# Shaping a minibinder against the edge of a histidine phosphatase

The binder covers a patch of the target made up of an exposed strand, the loop leading into it and one face of a neighboring helix. The target is a histidine phosphatase family protein from an Acidimicrobiaceae bacterium, or possibly one domain of it, and the binder is an 89-residue miniprotein.

Target: MTLHLVRHAAAGNRSRWDGDDLERPLDERGRRQAESLADFFTDTPIRAVWSSMATRCSQTVAPLAARHERPLELRRELIEGAQPNDLLELIRAEALIEGDLVMCSHGDLIPEVLNRLLREGMSVIGGRGCEKGSVWTLEVRGCDIVSGTYTATP

Starting binder: MRHLSLEEAFRVASEAEALAAEGDPAHADEIARAIKALAYRFRGVAEAQRVDGHTQFLMETPGSGRPPVLFPTPEAALKYFREKLRRLQ

Co-folded model of the target and the binder:
């Protein structure tokens, strides 16, 4: 199984948003990032697309989901402020199902999950980061996440 | 809301797919009604949402323990229900 952890794309300035933060949408750059992300996955069969309920997350992965004719599953384990162990339990429960899984989440949760995987022995191939719109591609073998590759600009 | 029979559900899906293919905004309410009826057949409650000039659908399945599902377009929702209906044949 291959898992792709996506940080939501650019969504403008939180302090200039006048509504519910969960409803804050992607900005123009973020919408271009979402289309580029869909292009990045063009030749990759996607089994499932999961997202935080935040609009900026669902908008980031909606173009790739539409191209792959997949719905988005909205998971509480992907929200801003979620517990890394809850997401890790979900990842391990999915590990025996073949195919690529895309998860869109936030800049607090993704690094916390990656740090725990590194402590458990995950190898990193290439550089590291967690920029908006970026992808961590994780290889899962059995119940172990064995390696990760970071793509800053998909 | 009334549960569609399998035959009725196939007919509703086919009619909504044809309307969606025309791309006329005047059909939006009829397509939404069809998606809600199809969701109900599968014990779901779907809600239409306007986001940035587009219509998407949020579906919940109360009592199932399953997560909510977001369909980014009416076409994605109709494709999903078409596949579920085919499995029942």
């Amino acid at each position: 199984m291959t898992l792709h952890l996506v940080r939501h794309a650019a969504a403008g300035n939180r302090s200039r948003w006048d509504g519910d933060d969960l409803e804050r949408p992607l900005d123009e750059r973020g919408r271009r990032q979402a289309e580029s992300l869909a292009d990045f996955f063009t030749d990759t069969p996607i089994r499932a697309v999961w997202s935080s309920m935040a609009t900026r997350c669902s908008q980031t992965v909606a173009p790739l989901a539409a191209r792959h004719e997949r719905p988005l599953e909205l998971r509480r384990e992907l929200i801003e402020g979620a517990q890394p162990n809850d997401l890790l339990e979900l990842i391990r429960a999915e590990a025996l199902i073949e195919g690529d899984l895309v998860m869109c989440s936030h800049g607090d949760l993704i690094p916390e999950v990656l740090n725990r995987l590194l402590r458990e022995g995950m190898s990193v191939i290439g550089g590291r980061g967690c920029e908006k719109g970026s992808v961590w591609t994780l290889e899962v073998r059995g119940c172990d996440i064995v390696s990760g590759t970071y793509t800053a600009t998909p | 809301m009334r549960h569609l029979s399998l035959e009725e559900a196939f007919r509703v899906a086919s009619e909504a797919e044809a309307l969606a293919a025309e791309g006329d905004p005047a059909h939006a309410d009829e397509i939404a009604r069809a998606i809600k009826a199809l969701a109900y057949r599968f014990r779901g409650v779907a809600e239409a949402q306007r986001v940035d000039g587009h219509t998407q659908f949020l579906m919940e399945t109360p009592g199932s323990g399953r997560p909510p599902v977001l369909f980014p377009t009416p076409e994605a929702a109709l494709k999903y229900f078409r596949e579920k209906l085919r499995r029942l044949q």

All structures and changes in binding here are computer predictions, with nothing measured in the lab. Each mutant is built on, and compared with, the best sequence so far, which I call the working design.

## The binder's strands and the loop at position 52

The first mutant combines L58S and V69I. In the starting binder, L58 on the second strand grazes target L74, and V69 on the third rests against target P71. The pair comes out behind in the prediction. I69 keeps the proline contact, but S58 has no lasting partner, and binder D52 loses its hydrogen bond to target Q59. Serine may remove useful hydrophobic support, though either swap could be responsible.

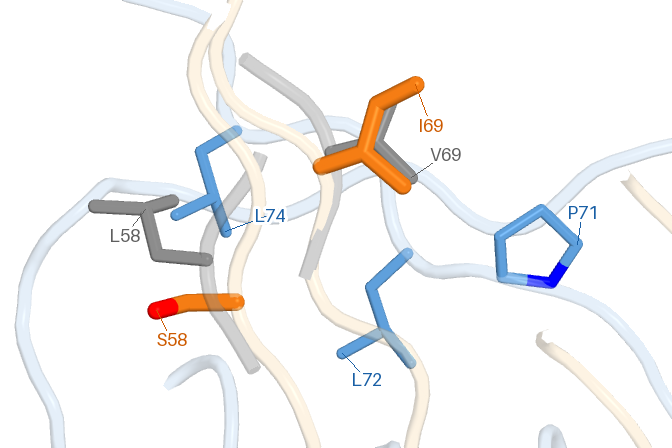
V69I and L58S near target P71, L72 and L74, with old side chains in gray, new ones in orange and target residues in blue. Only one of the repeated predictions is pictured each time, with dashes for its possible hydrogen bonds; the text follows the consensus of the predictions, so the two can differ.

Next, D52E lengthens the loop residue that hydrogen-bonds to target Q59, while L58W replaces the leucine beside target L74. Together they are expected to reduce affinity sharply. The binder can no longer be placed with confidence, so there are no new contacts to read. Crowding by the large tryptophan is one possibility.

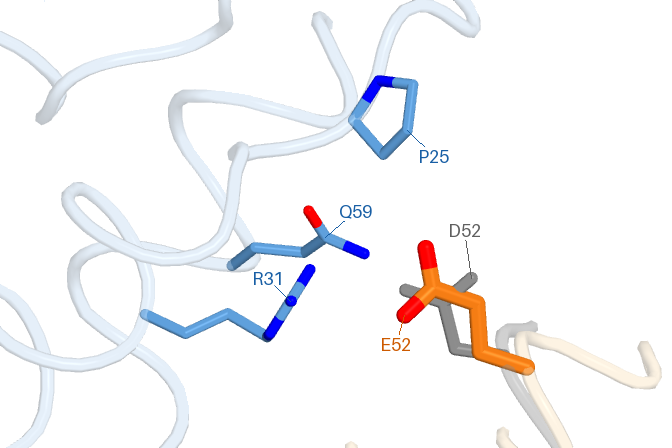
D52E, laid onto the earlier design's pose, near target P25, R31 and Q59.

L70F changes a third-strand residue whose backbone hydrogen-bonds to target L72 and whose side chain lies against target L72 and L74. This mutant falls far behind in the prediction, again without a reliable pose. Phenylalanine is hydrophobic too, but its rigid ring may fit poorly where the two backbones need to meet.

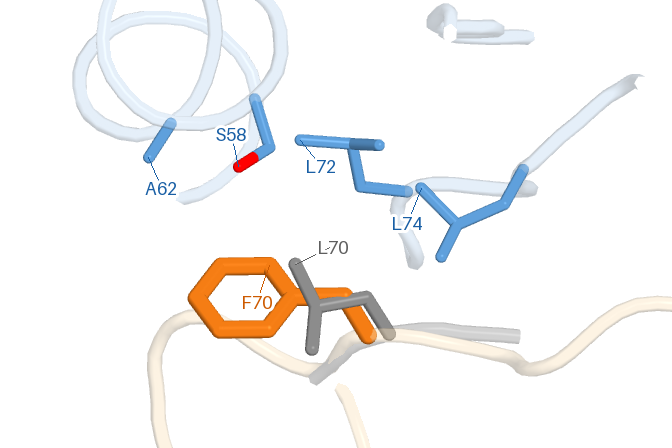
L70F beside target S58, A62, L72 and L74.

D52E returns with L58M, altering the same partners of target Q59 and L74. The combination is expected to reduce affinity. Yet E52 keeps the hydrogen bond and adds a salt bridge to target R31, and M58 settles against target L74. These contacts do not explain the loss.

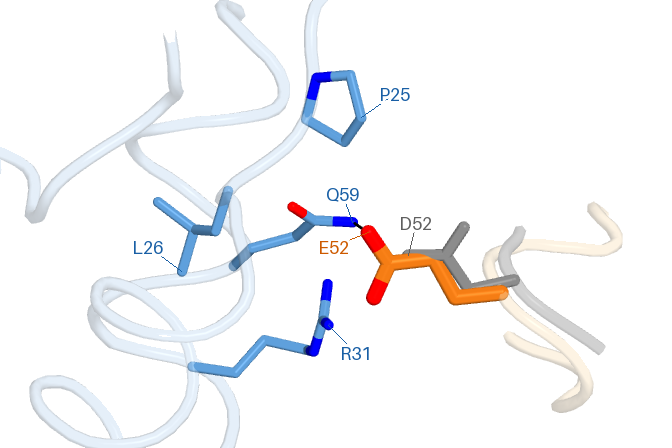
D52E with target P25, L26, R31 and Q59.

Then D52E is tried alone, at the binder's link to target Q59. The prediction is essentially unchanged, so the starting binder remains the working design. E52 only brushes target R31 and Q59, and binder Y80 loses touch with target P71. Since this swap is neutral by itself, the earlier losses with it probably stem from methionine and tryptophan at binder position 58.

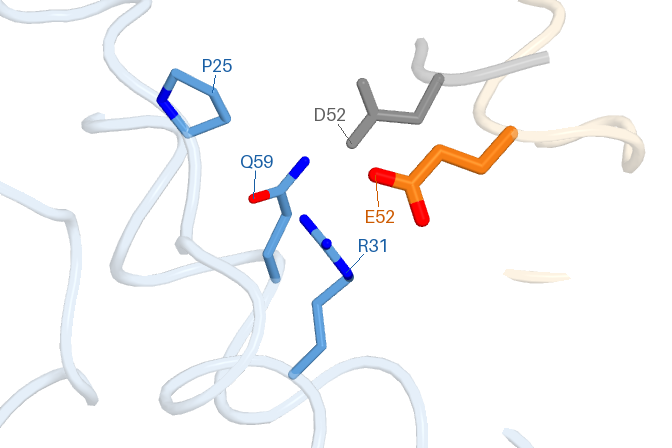
D52E on its own, near target P25, R31 and Q59.

## Along the target's exposed strand

P67Q replaces a binder loop proline that lies against target E73 and R75. It comes out behind in the prediction. Glutamine reaches both of the same residues, so no missing contact accounts for this. A long, flexible polar side chain may cost more to hold in place than a compact one.

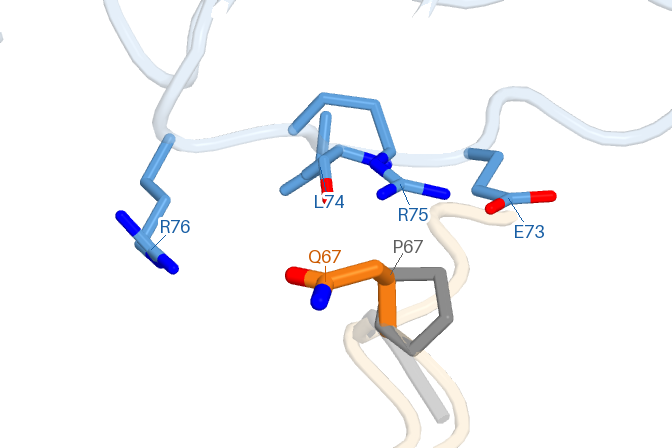
P67Q next to target E73, L74, R75 and R76.

V69L revisits the binder valine resting on target P71. This swap is expected to enhance affinity greatly, and the mutant becomes the working design. L69 touches target P71 and also reaches target E73. Leucine branches one carbon farther from the backbone than valine, which probably lets it cover the nonpolar stem of that glutamate. The gain comes even though binder D52 and Y80 lose their contacts with target Q59 and P71.

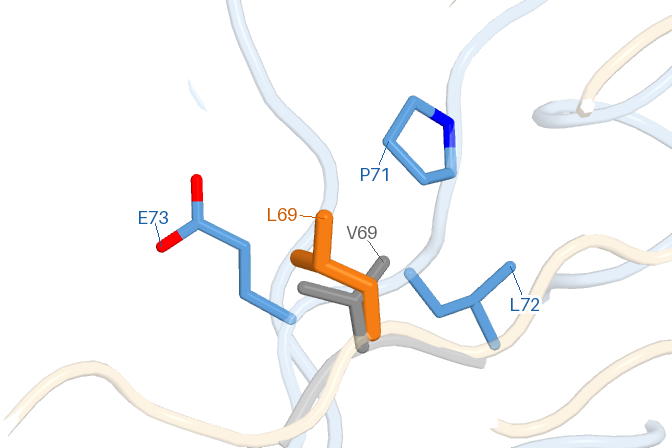
V69L with target P71, L72 and E73.

L69H then replaces that leucine, which spans target P71 and E73. The predicted result is far behind the working design. Histidine touches both residues too, so reach alone is not enough. The likely difference is that an aliphatic side chain suits this surface better than a flat, polar ring.

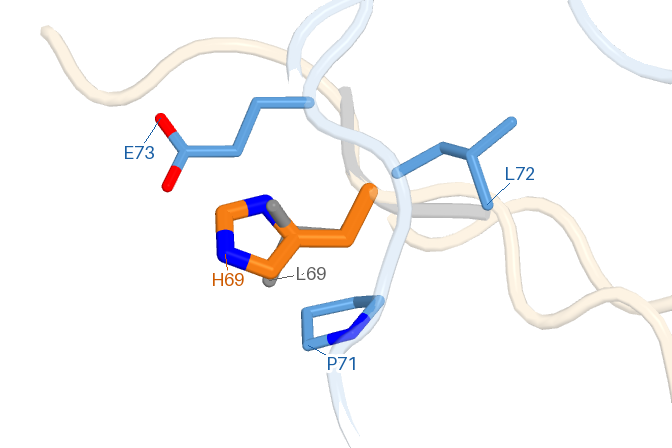
L69H with target P71, L72 and E73.

L70A and F71A shorten two neighboring binder residues. L70 meets target L72 through both backbone and side chain, and F71 leans on target P71. A large reduction in affinity is expected, and no dependable pose emerges. Alanine can still form backbone hydrogen bonds, so the lost hydrophobic bulk probably matters, although the two positions cannot be separated here.

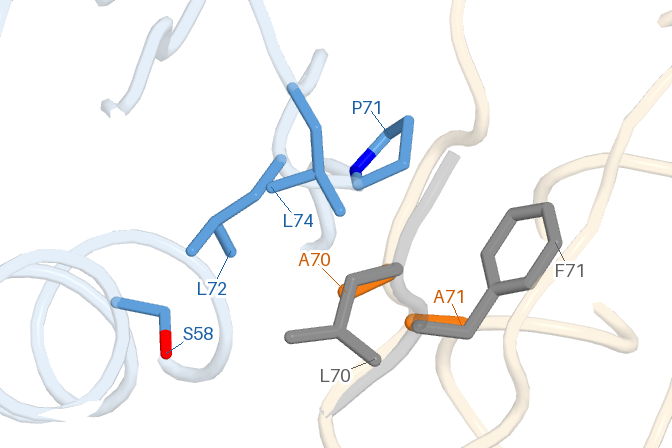
L70A and F71A, laid onto the earlier design's pose, near target S58, P71, L72 and L74.

## The binder's helices and the central contact

S5D lies in a loop near the binder's N terminus and A20V in its first helix, where neither original residue keeps contact with the target. The pair comes out ahead in the prediction, and both swaps join the working design. The new residues do not engage the target either, so contacts offer no explanation. An effect on the binder's own fold is possible.

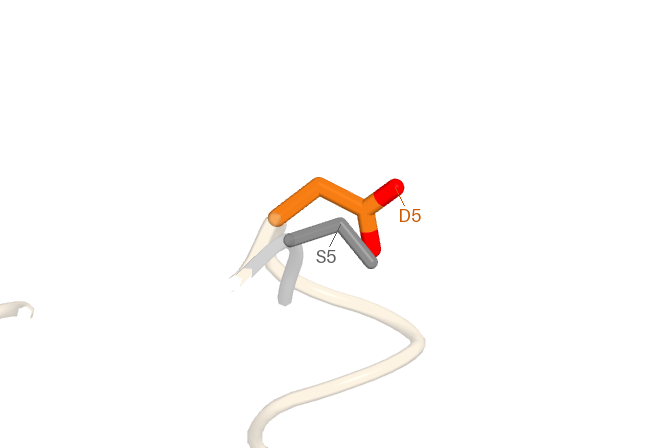
S5D, with no target residue close enough to be drawn.

P68Y and L70I alter the two binder residues that pair with the target's backbone, P68 with target L74 and L70 with target L72. Each also nestles against its partner. This mutant is expected to reduce affinity substantially. Both hydrogen bonds survive, and I70 touches both target leucines, but Y68 loses the packing against target L74. Binder P67 also shifts from target R75 toward L74. Losing proline's rigidity or moving the branch point at position 70 could each disturb the fit.

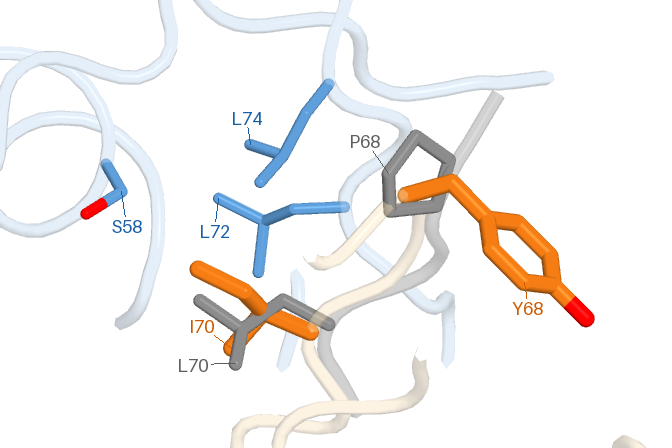
L70I and P68Y beside target S58, L72 and L74.

L70I appears again with A76H, changing the binder's partner for target L72 and a third-helix alanine that touches target E69. The prediction puts it far behind. I70 retains the backbone bond and touches target L72 and L74, while H76 contacts target E69, R70 and P71 and hydrogen-bonds to the backbone of R70. Elsewhere, binder V51 meets target Q59, binder D52 forms a salt bridge with target R31, and binder P72 trades target A65 for A62. The added contacts do not explain a loss. L70I is a suspect because both mutants carrying it fare poorly, but it is never tested alone.

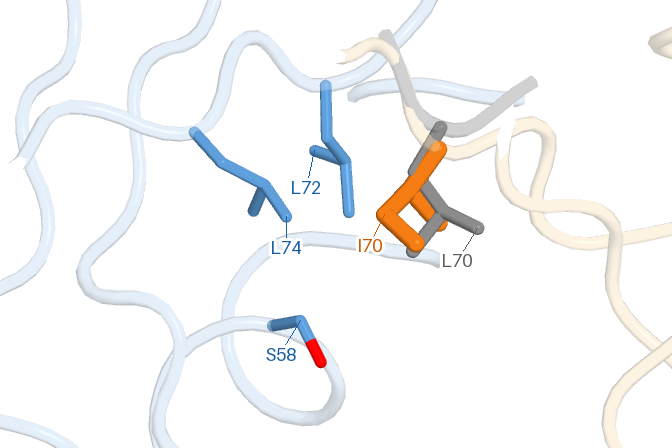
L70I near target S58, L72 and L74.

E60V changes a second-strand binder residue with no lasting target partner, and A76V enlarges the alanine beside target E69. The two are expected to enhance affinity and are carried into the working design. V60 stays off the target, whereas V76 lies against target E69, R70 and P71. Histidine reaches the same trio, so any benefit here may depend on valine's compact, nonpolar shape. E60V could also contribute, since valine favors strands.

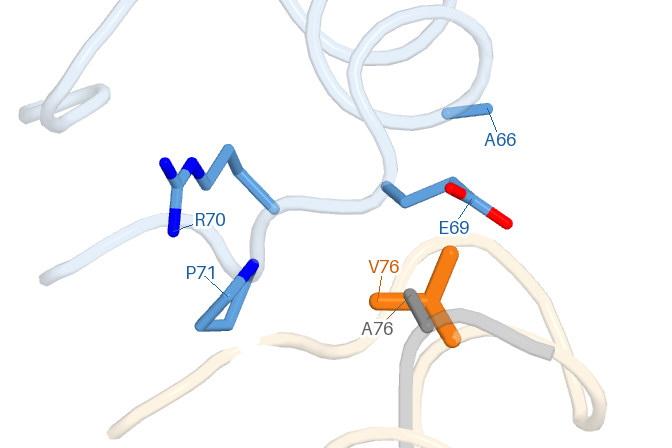
A76V with target A66, E69, R70 and P71.

P67A trims the binder proline that touches target E73 and R75. It comes out about level in the prediction, and the working design keeps proline. Alanine contacts only target E73, suggesting that the R75 contact adds little. Alongside the glutamine result, this points to compactness mattering more than the proline ring itself.

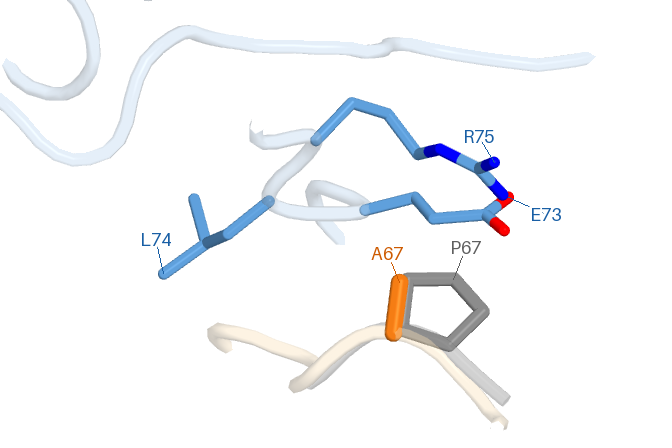
P67A next to target E73, L74 and R75.

F71D replaces the binder ring that leans on target P71, and K79E reverses the charge of a third-helix lysine that lies against target E69 and forms a salt bridge with it. Affinity is expected to drop steeply, and the binder's placement becomes uncertain. Aspartate is a poor partner for proline, and E79 would likely repel target E69, but their separate effects are unknown.

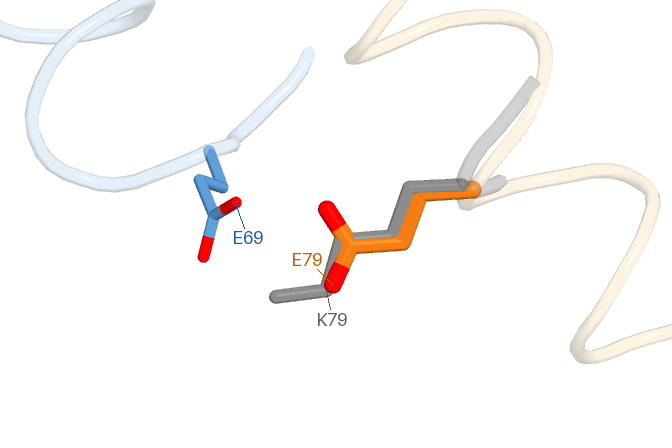
K79E, laid onto the earlier design's pose, near target E69.

## The whole interface

The best design carries S5D, A20V, E60V, V69L and A76V. It comes out far ahead of the starting binder in the prediction, with a confidently modelled interface.

Final binder: MRHLDLEEAFRVASEAEALVAEGDPAHADEIARAIKALAYRFRGVAEAQRVDGHTQFLMVTPGSGRPPLLFPTPEVALKYFREKLRRLQ

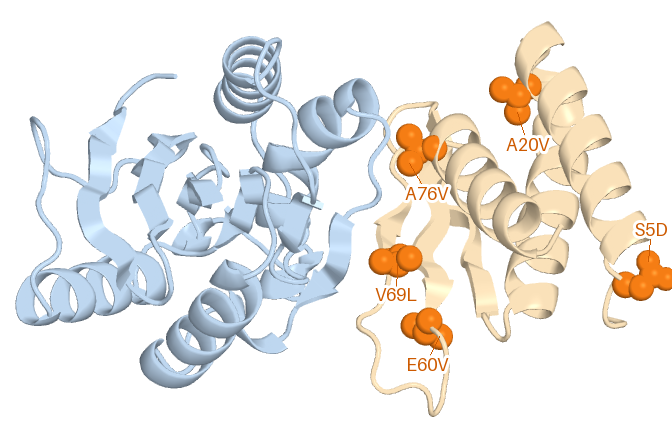
The final complex, with the target in pale blue, the binder in pale orange and side chains that differ from the start as orange spheres.

The predictions favor a binder that runs along the target's exposed strand, with binder P68 and L70 making backbone hydrogen bonds to target L74 and L72. Leucine is the preferred side chain at binder position 70, and also at 69, where it gives the clearest single gain and, in the final model, contacts only target E73. Binder F71 covers target P71, and binder P72 sits against target A65, A66 and L72.

Around that center, they favor a compact residue at binder position 67, the original leucine at 58, probably valine at 76, and a positive charge at 79 facing target E69. The hydrogen bond from binder D52 appears dispensable.

The swaps to avoid in the binder, on these predictions, are phenylalanine at 70, histidine at 69 and glutamine at 67. Shrinking 70 and 71 together or making 71 and 79 acidic also fares very poorly, and isoleucine at 70 deserves caution. Several mutants add contacts and still fall behind, so the predictions appear to favor side chains that fit this surface over those that simply touch more of it.